The target is a DsrE/DsrF/TusD sulfur relay family protein from Teredinibacter turnerae, or possibly one domain of it. The site combines a largely nonpolar helix, a neighboring strand and the loops and short helical stretches around them, and the binder is a nanobody. Nothing here is measured: both the structures and the outcomes are computed predictions.

Target sequence: MRFLVSINAAPESATAQTSLEFTERLLQANHTITLLFFYADGVRNADSGSAISARWAALISQYSLTALCCSNSAAEHALTSAGSLTAGFEIGGIAQLTTTAAVDAERCVTFGTRTGHAAL

Starting nanobody: QVQLQESGGGLVQAGGSLRLSCTTSGLTSGTYVMSWFRQAPGEEREFVGAIMPATGETDYADSVKGRFTISRDNAKNTFYLQMNSLKTEDTAVYYCAALDLIYGPINILRTYWGQGTQVTVSS

Backbone model:
Amino acid sequence: MRFLVSINAAPESATAQTSLEFTERLLQANHTITLLFFYADGVRNADSGSAISARWAALISQYSLTALCCSNSAAEHALTSAGSLTAGFEIGGIAQLTTTAAVDAERCVTFGTRTGHAAL
Amino acid sequence: QVQLQESGGGLVQAGGSLRLSCTTSGLTSGTYVMSWFRQAPGEEREFVGAIMPATGETDYADSVKGRFTISRDNAKNTFYLQMNSLKTEDTAVYYCAALDLIYGPINILRTYWGQGTQVTVSS
């Protein structure tokens, strides 16, 4: 199956760890990740200073994944300067998110909190 | 059930303006991305613009950037496309769409589509 995975969970959360493990298991089961999309606090998973970012980078490189950070969220977290994002992550707009969803992905899974406001 | 209904299409002269509306019902989560697509006869459906209310992110196709603006009502059940400086090339059926970013268990990805509204730009 073709999956769109979206993440708004901060890197220190158990939910962010679960999102990485879920993505890894999908790929090991021969599913396709059409897009990894990080927004709100989730963009901090791509911060080069966060421990989880290296694990994401390895997965992105191994499976040639497309990983986008929401432009507004990245700006709000000061992740738009050179060296701020871990290699493999890109700044992206929601045009690619919506086009991927309209044409390519079969499933969408969002990791984060509904009550964290970014979800609701 | 989710339903989207476009309105506001019609005939307009080049250089004119038109505002499309998309009325939504059954959207129970604040995690939707709302977008507009268009399709001219014999062509593939083309991305026009989108808004993600949770982050304030907007994005537009290069062909409409600076001319089209997406907005929503404060009540959050109506979604608009303001089209200014219209060109004959903007003639198409315009569709509103909602992408549901459901938090929780794996679901079938659902992009919800309206039935479309015709926009015709005459020279």
């Amino acid at each position: 199956m073709r999956f769109l995975v979206s993440i708004n969970a901060a890197p220190e959360s158990a939910t962010a760890q679960t999102s990485l493990e879920f993505t890894e298991r999908l790929l090991q089961a021969n599913h396709t990740i059409t897009l990894l999309f990080f927004y709100a606090d989730g963009v901090r998973n791509a911060d080069s200073g966060s421990a989880i970012s290296a694990r994401w980078a390895a997965l992105i490189s191994q499976y040639s994944l497309t990983a986008l950070c929401c432009s507004n969220s990245a700006a709000e977290h000061a992740l738009t300067s050179a060296g701020s994002l871990t290699a493999g992550f890109e700044i992206g707009g929601i045009a690619q998110l919506t086009t991927t969803a309209a044409v390519d992905a079969e499933r969408c899974v969002t990791f984060g909190t509904r009550t964290g406001h970014a979800a609701l | 059930q989710v339903q989207l209904q476009e309105s506001g299409g019609g005939l307009v002269q080049a250089g004119g303006s038109l505002r499309l509306s998309c009325t939504t019902s059954g959207l129970t989560s604040g995690t939707y991305v709302m977008s507009w697509f268009r399709q001219a006869p014999g062509e593939e459906r083309e991305f026009v613009g989108a808004i993600m209310p949770a982050t304030g992110e907007t994005d537009y196709a290069d062909s409409v950037k600076g001319r089209f603006t997406i907005s929503r009502d404060n009540a959050k059940n109506t979604f608009y496309l303001q089209m200014n400086s219209l060109k004959t090339e903007d003639t198409a059926v315009y569709y509103c769409a909602a992408l549901d970013l459901i938090y929780g268990p794996i679901n079938i990805l659902r992009t919800y589509w309206g039935q479309g509204t015709q926009v015709t730009v005459s020279s």

Residues are numbered sequentially along each chain, without an antibody scheme. At the start, binder Val33, Ser35, Phe37, Phe47, Ala50, Leu99 and Trp113 cover the target helix from Ile94 to Ala102. CDR2 reaches target Tyr39, Cys70 and Asn72, while CDR3 follows the target chain from Arg107 to Arg114. Each set of mutations is made on the working design, the best so far, and compared with it.

What does Thr31Asn/Thr55Ser/Ile108Glu do to the starting nanobody? The design underperforms in silico and is dropped. Binder Thr31 has no lasting contact, but Thr55 rests on target Cys70, and Ile108 on target Arg107. Serine removes a methyl group and glutamate puts a charge in place of hydrocarbon, so lost packing is plausible. The mutant cannot be placed reliably, however, and no single mutation can be blamed.

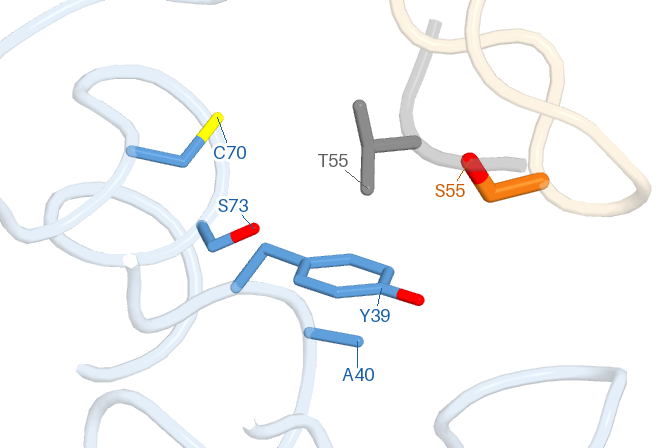
Thr55Ser is shown with the old side chain in gray, the new one in orange and target Tyr39, Ala40, Cys70 and Ser73 in blue. Here and below, any dashes link polar atoms that lie close in one sampled model; a bond that most other predictions lack is treated as absent in the text.

How does Asn107Ser fare in CDR3? It is predicted to be harmless but no help, so the working design stands. The asparagine only grazes target Cys108, and serine likewise brushes target Cys108 and Val109. Binder Glu57 and Tyr103 lose some contacts, apparently at little cost.

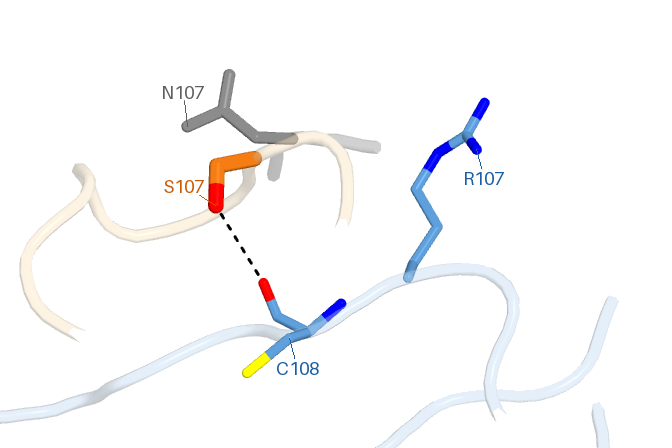
Asn107Ser appears beside target Arg107 and Cys108.

What about Tyr103Leu/Ile106Val, in the same loop? The modelled interaction gets stronger, and this becomes the working design. Binder Tyr103 hydrogen-bonds to the backbone of target Gly112 and lies along Gly112 to Arg114. Leucine gives up that bond but keeps target Thr113 and Arg114 and adds Thr110. Binder position 106 moves from target Val109 to Phe3, Phe22 and Arg107. The smaller nonpolar side chains may let the loop settle better, though their contributions cannot be separated.

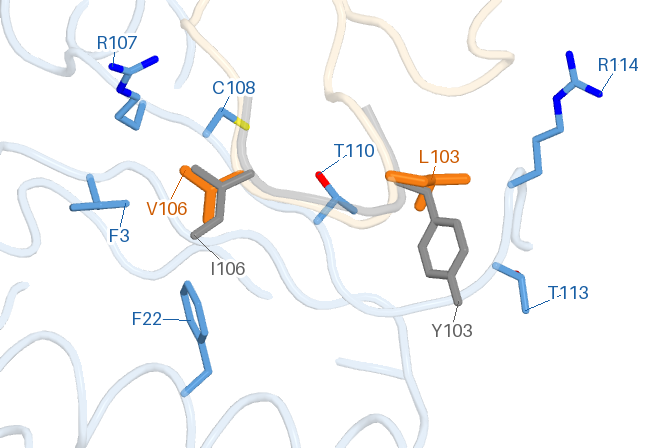
Tyr103Leu/Ile106Val is shown among target Phe3, Phe22, Arg107, Thr110, Thr113 and Arg114.

Suppose CDR2 receives Pro53Trp: what follows? The design scores below the working design and is set aside. Proline just reaches target His117, whereas tryptophan finds no stable partner. Nearby, binder Met52 leaves target Tyr39, and binder Glu57 loses its packing on target Ile94 and its bond to the Asn72 backbone. The rigid proline probably helps hold its neighbors in position.

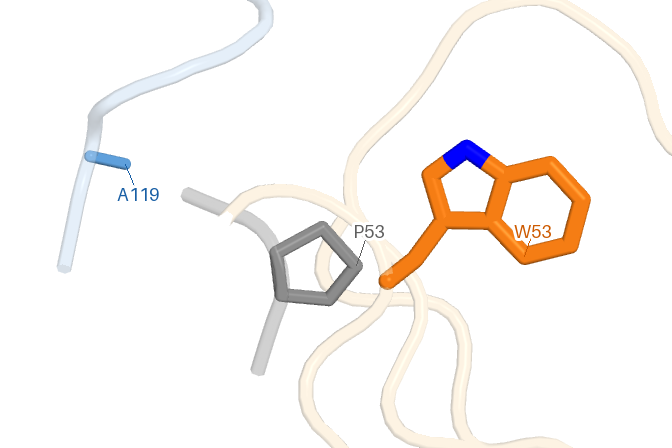
Pro53Trp is drawn with target Ala119.

Where does Leu99His/Leu101Ile/Asn107Tyr lead? It is predicted to be very harmful and is discarded. In the working design, binder Leu99 sits against target Leu97 and Ala101, binder Leu101 skims residues including target Leu4 and Tyr39, and binder Asn107 pairs backbones with target Cys108. Polar histidine may suit the nonpolar helix poorly, and the other mutations may crowd the loop, but there is no dependable model of the mutant complex to check.

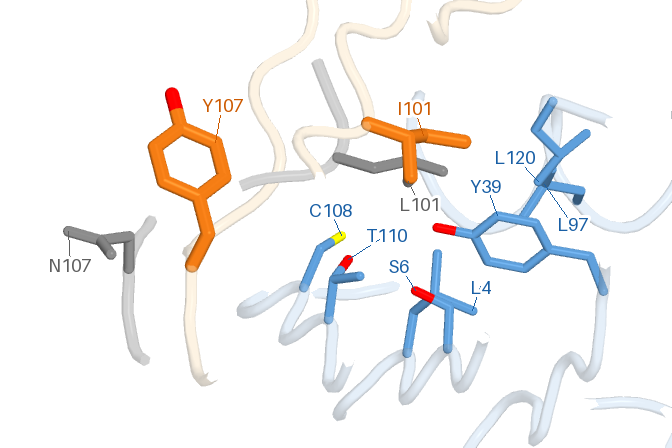
Leu101Ile/Asn107Tyr appears with target Leu4, Ser6, Tyr39, Leu97, Cys108 and Thr110.

And Pro53Leu/Leu99Val? The modelled interaction gets weaker, so neither mutation is kept. Binder position 53 again loses its light touch on target His117. Binder Val99, a carbon shorter than leucine, holds target Ala101 but no longer reaches Leu97. Binder Phe47 gains target Thr98, while Glu57 slips off target Ile94. Either the shorter reach or the missing proline could be responsible.

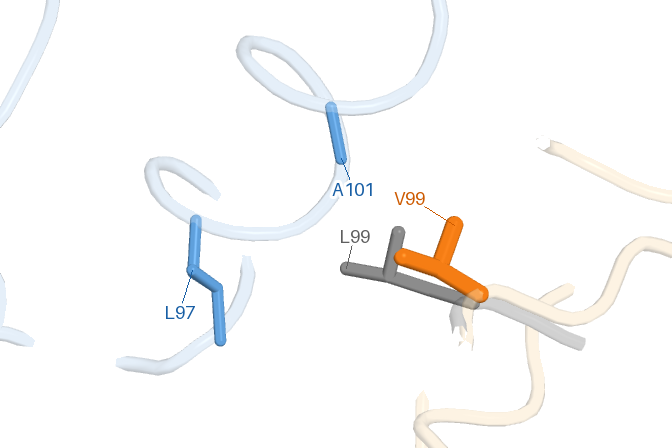
Leu99Val is shown facing target Leu97 and Ala101.

What happens when Asp59Arg reverses a charge in CDR2? The design scores far below the working design, which stays. Binder Asp59 nestles against target Gly93, Ile94 and Ala95 and hydrogen-bonds to the backbone of the latter two. The start of a helix exposes backbone NH groups and favors a small acceptor. Arginine is long, positive and a donor, a likely mismatch, although the prediction settles on no clear arrangement.

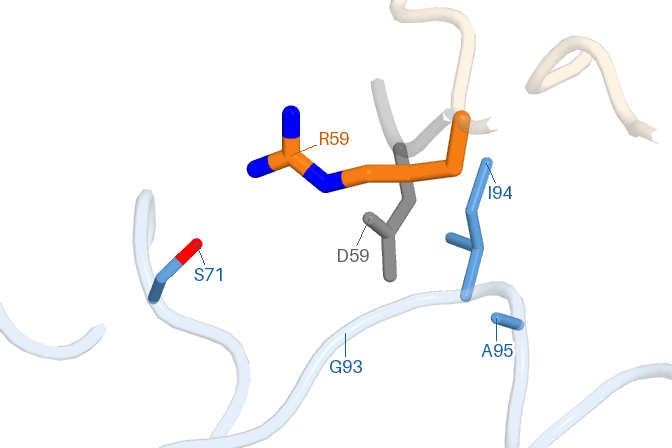
Asp59Arg is drawn near target Ser71, Gly93, Ile94 and Ala95.

How does Asp59Thr/Gly104Arg compare? It underperforms badly in silico and is dropped. Threonine may be too short to reproduce aspartate's bonds to the helix. Binder Gly104 pairs backbones with target Thr110, and a bulky arginine could disturb that close approach. With no trustworthy placement of the mutant, both explanations stay open.

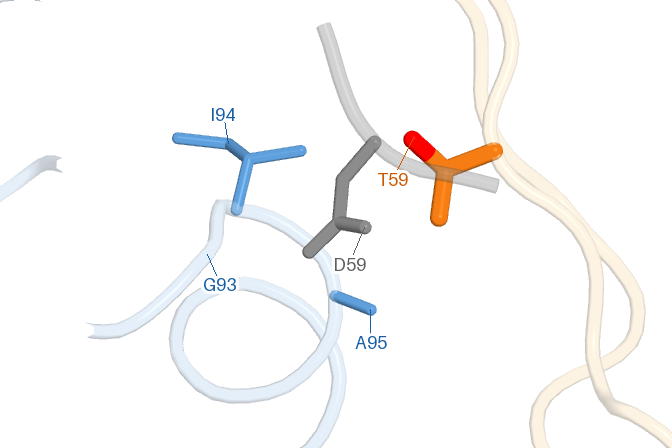
Asp59Thr appears with target Gly93, Ile94 and Ala95.

What comes of Thr55Gln/Thr58Ile/Leu103Thr? The modelled interaction gets much weaker, and the working design is unchanged. Binder Thr55 leans on target Tyr39 and Cys70, whereas glutamine only skims target Asn72 and Glu76. Binder position 58 stays at the fringe of target Ile94, and Thr103 keeps target Arg114 but lets go of Thr110 and Thr113. Binder Glu57 and Asp59 also shed contacts. Trading nonpolar surface for polar groups may loosen both loops.

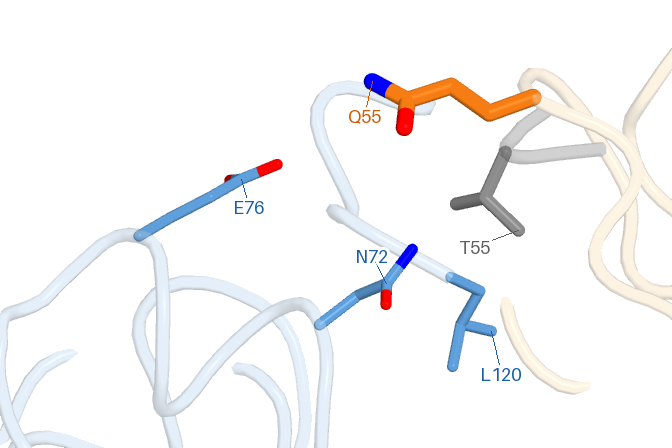
Thr55Gln is shown with target Asn72, Glu76 and Leu120, the old binder laid onto the new pose.

What should we expect from Asp59Ser/Leu99Arg/Ile108Val? This design scores far below the working design and is not kept. Binder Ser59 retains the bond to the backbone of target Ala95 but not Ile94. Binder Arg99 bonds to the backbone of target Ala101 while abandoning Leu97, and binder Val108 hardly reaches target Arg107. The whole nanobody shifts, gaining contacts at target His117 and Leu120 and losing others at Tyr39, Ser71 and Ile94. The new contacts seem a poor substitute for the old.

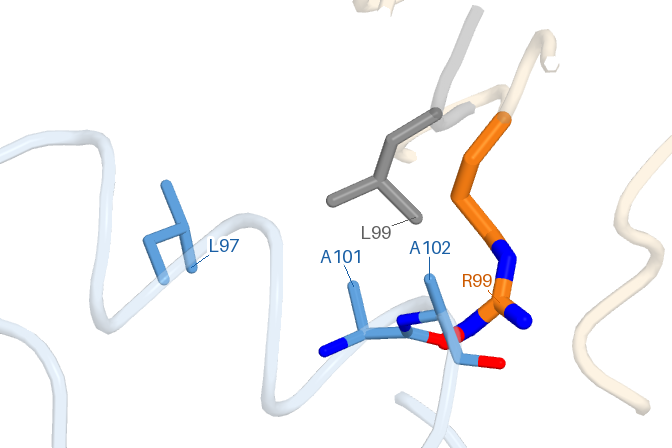
Leu99Arg is drawn beside target Leu97, Ala101 and Ala102.

What does Thr55Leu do on its own? It is predicted to be helpful and joins the working design. Leucine stays on target Tyr39, leaves Cys70 and hydrogen-bonds through its own backbone to target Asn72. Elsewhere, binder Thr111 meets target Ala102 and binder Asp59 loses target Gly93. A larger hydrocarbon probably suits the tyrosine ring, which would fit the poorer designs containing serine or glutamine here, though those carry other mutations.

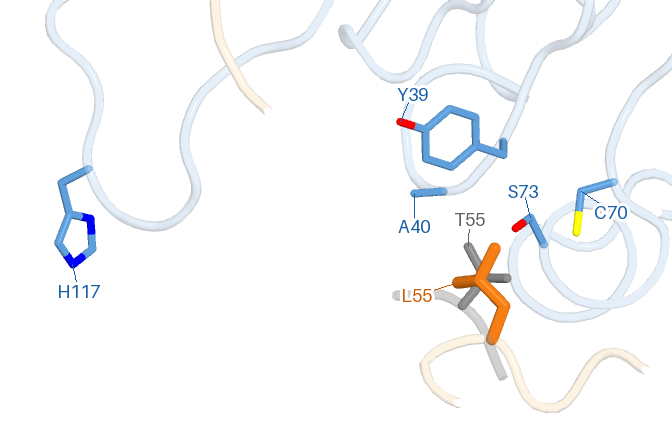
Thr55Leu appears among target Tyr39, Ala40, Cys70, Ser73 and His117.

What if Leu109Ala shortens a CDR3 side chain? The modelled interaction gets much stronger, and the mutation is carried forward. Leucine presses against target Cys108 and Thr110; alanine gives up that packing but keeps the backbone pairing with Cys108. Binder Ile102 and Asn107 now make backbone hydrogen bonds to target Thr110, and binder Ile108 settles on target Arg107. Leucine's bulk may be what keeps the loop from closing onto the strand.

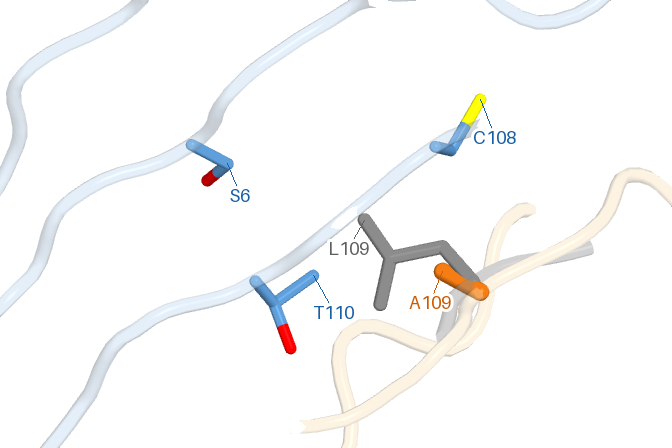
Leu109Ala is shown with target Ser6, Cys108 and Thr110.

How does the loop respond to Ile102Gly/Asn107Val/Thr111Ile? The design outperforms the working design in silico and replaces it. Binder position 102 loses its bond to target Thr110. Binder Val107 keeps the backbone pairing with that threonine and now packs against it, while Ile111 stays on target Ala102. New hydrogen bonds link the backbones of binder Leu101 and Pro105 to target Thr110 and Gly112, respectively, and binder Phe37 reaches target Thr99. Valine favors extended strands and glycine eases turns, so either might help, but the credit belongs to the set.

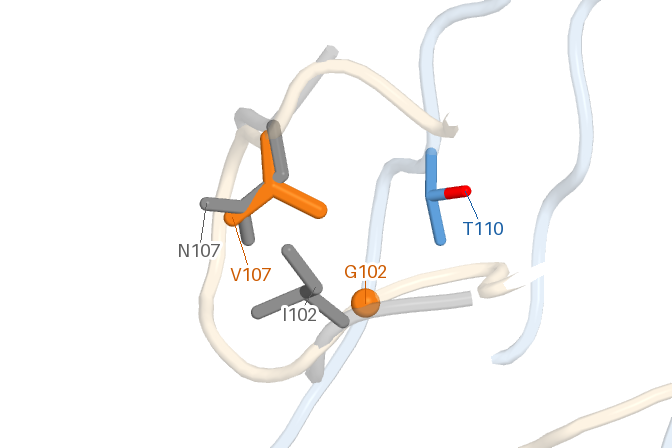
Ile102Gly/Asn107Val is drawn with target Thr110.

What is the effect of Gly30Asn/Asp59Asn/Pro105Ile? It scores about level with the working design, which is retained. Binder position 30 has no lasting contact either way. Asn59 bonds to the backbone of target Ile94 as well as Ala95, suggesting that a neutral acceptor of aspartate's shape can serve. Binder Ile105 keeps the backbone bond to target Gly112 and adds packing on Thr15, while binder Glu57 loses its bond to the backbone of target Ser71. Gains and losses may cancel.

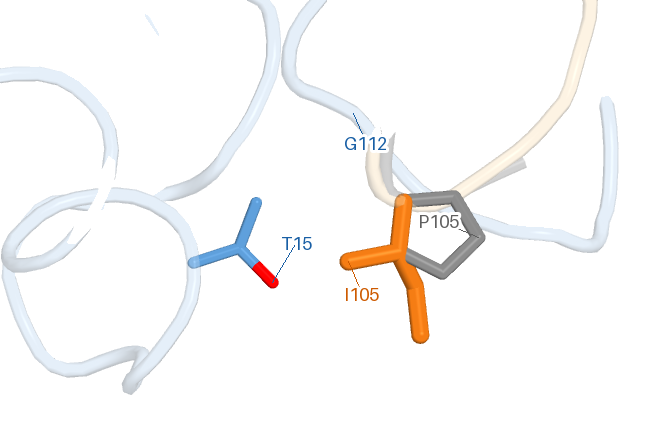
Pro105Ile appears beside target Thr15 and Gly112.

And Val33Met, in CDR1? It is predicted to be harmful, so valine stays. Valine rests on target Ile94 and Thr98; methionine keeps both and adds Leu97, but binder Phe37 loses target Thr99. The contacts alone do not explain the decline, though the longer side chain may nudge the framework off the helix.

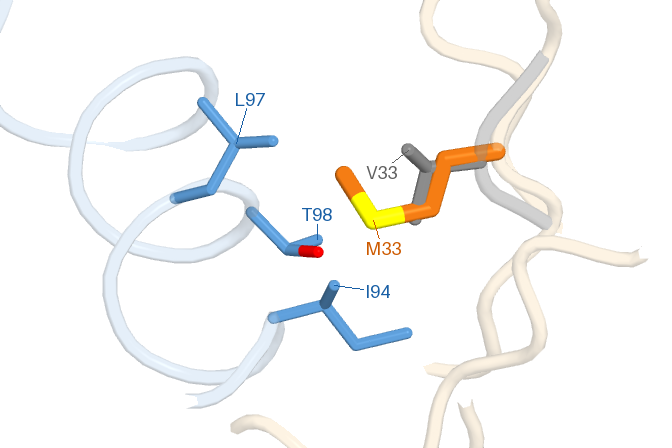
Val33Met is shown against target Ile94, Leu97 and Thr98.

The best design overall carries Thr55Leu/Ile102Gly/Tyr103Leu/Ile106Val/Asn107Val/Leu109Ala/Thr111Ile. It scores far above the starting nanobody, and its interface is predicted with confidence.

Final sequence: QVQLQESGGGLVQAGGSLRLSCTTSGLTSGTYVMSWFRQAPGEEREFVGAIMPALGETDYADSVKGRFTISRDNAKNTFYLQMNSLKTEDTAVYYCAALDLGLGPVVIARIYWGQGTQVTVSS

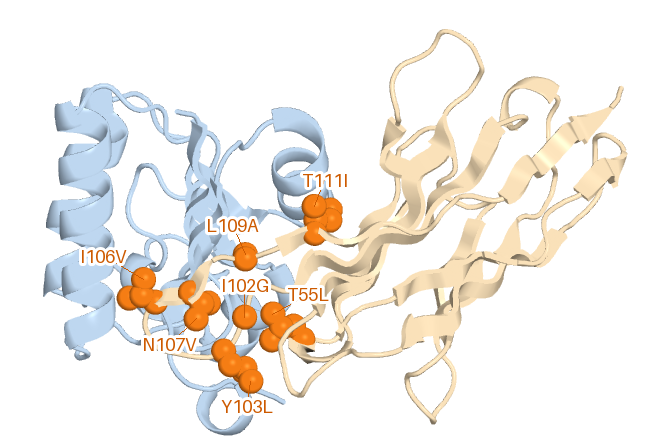
The whole final complex is shown with the target in pale blue, the binder in pale orange and the side chains that differ from the start as orange spheres.

So what does this target want from a binder? Over its helix, the predictions favor a nonpolar surface made of binder Val33, Phe37, Phe47, Ala50, Leu99, Ile111 and Trp113, with aspartate, or perhaps asparagine, at position 59 accepting hydrogen bonds from the helix's first turn. In CDR2 they favor Pro53, hydrophobic Met52 and Leu55 against target Tyr39, and Glu57 bonding to target Ser71 and Asn72. In CDR3 they favor backbone pairing with target Cys108, Thr110 and Gly112, supported by a small alanine at binder position 109 and branched nonpolar residues at 106 to 108. They disfavor arginine at 59, methionine at 33 and replacing Pro53, and, less certainly because the mutations come in groups, serine or glutamine at 55, serine or threonine at 59, and shorter or more polar side chains at 99 and 108.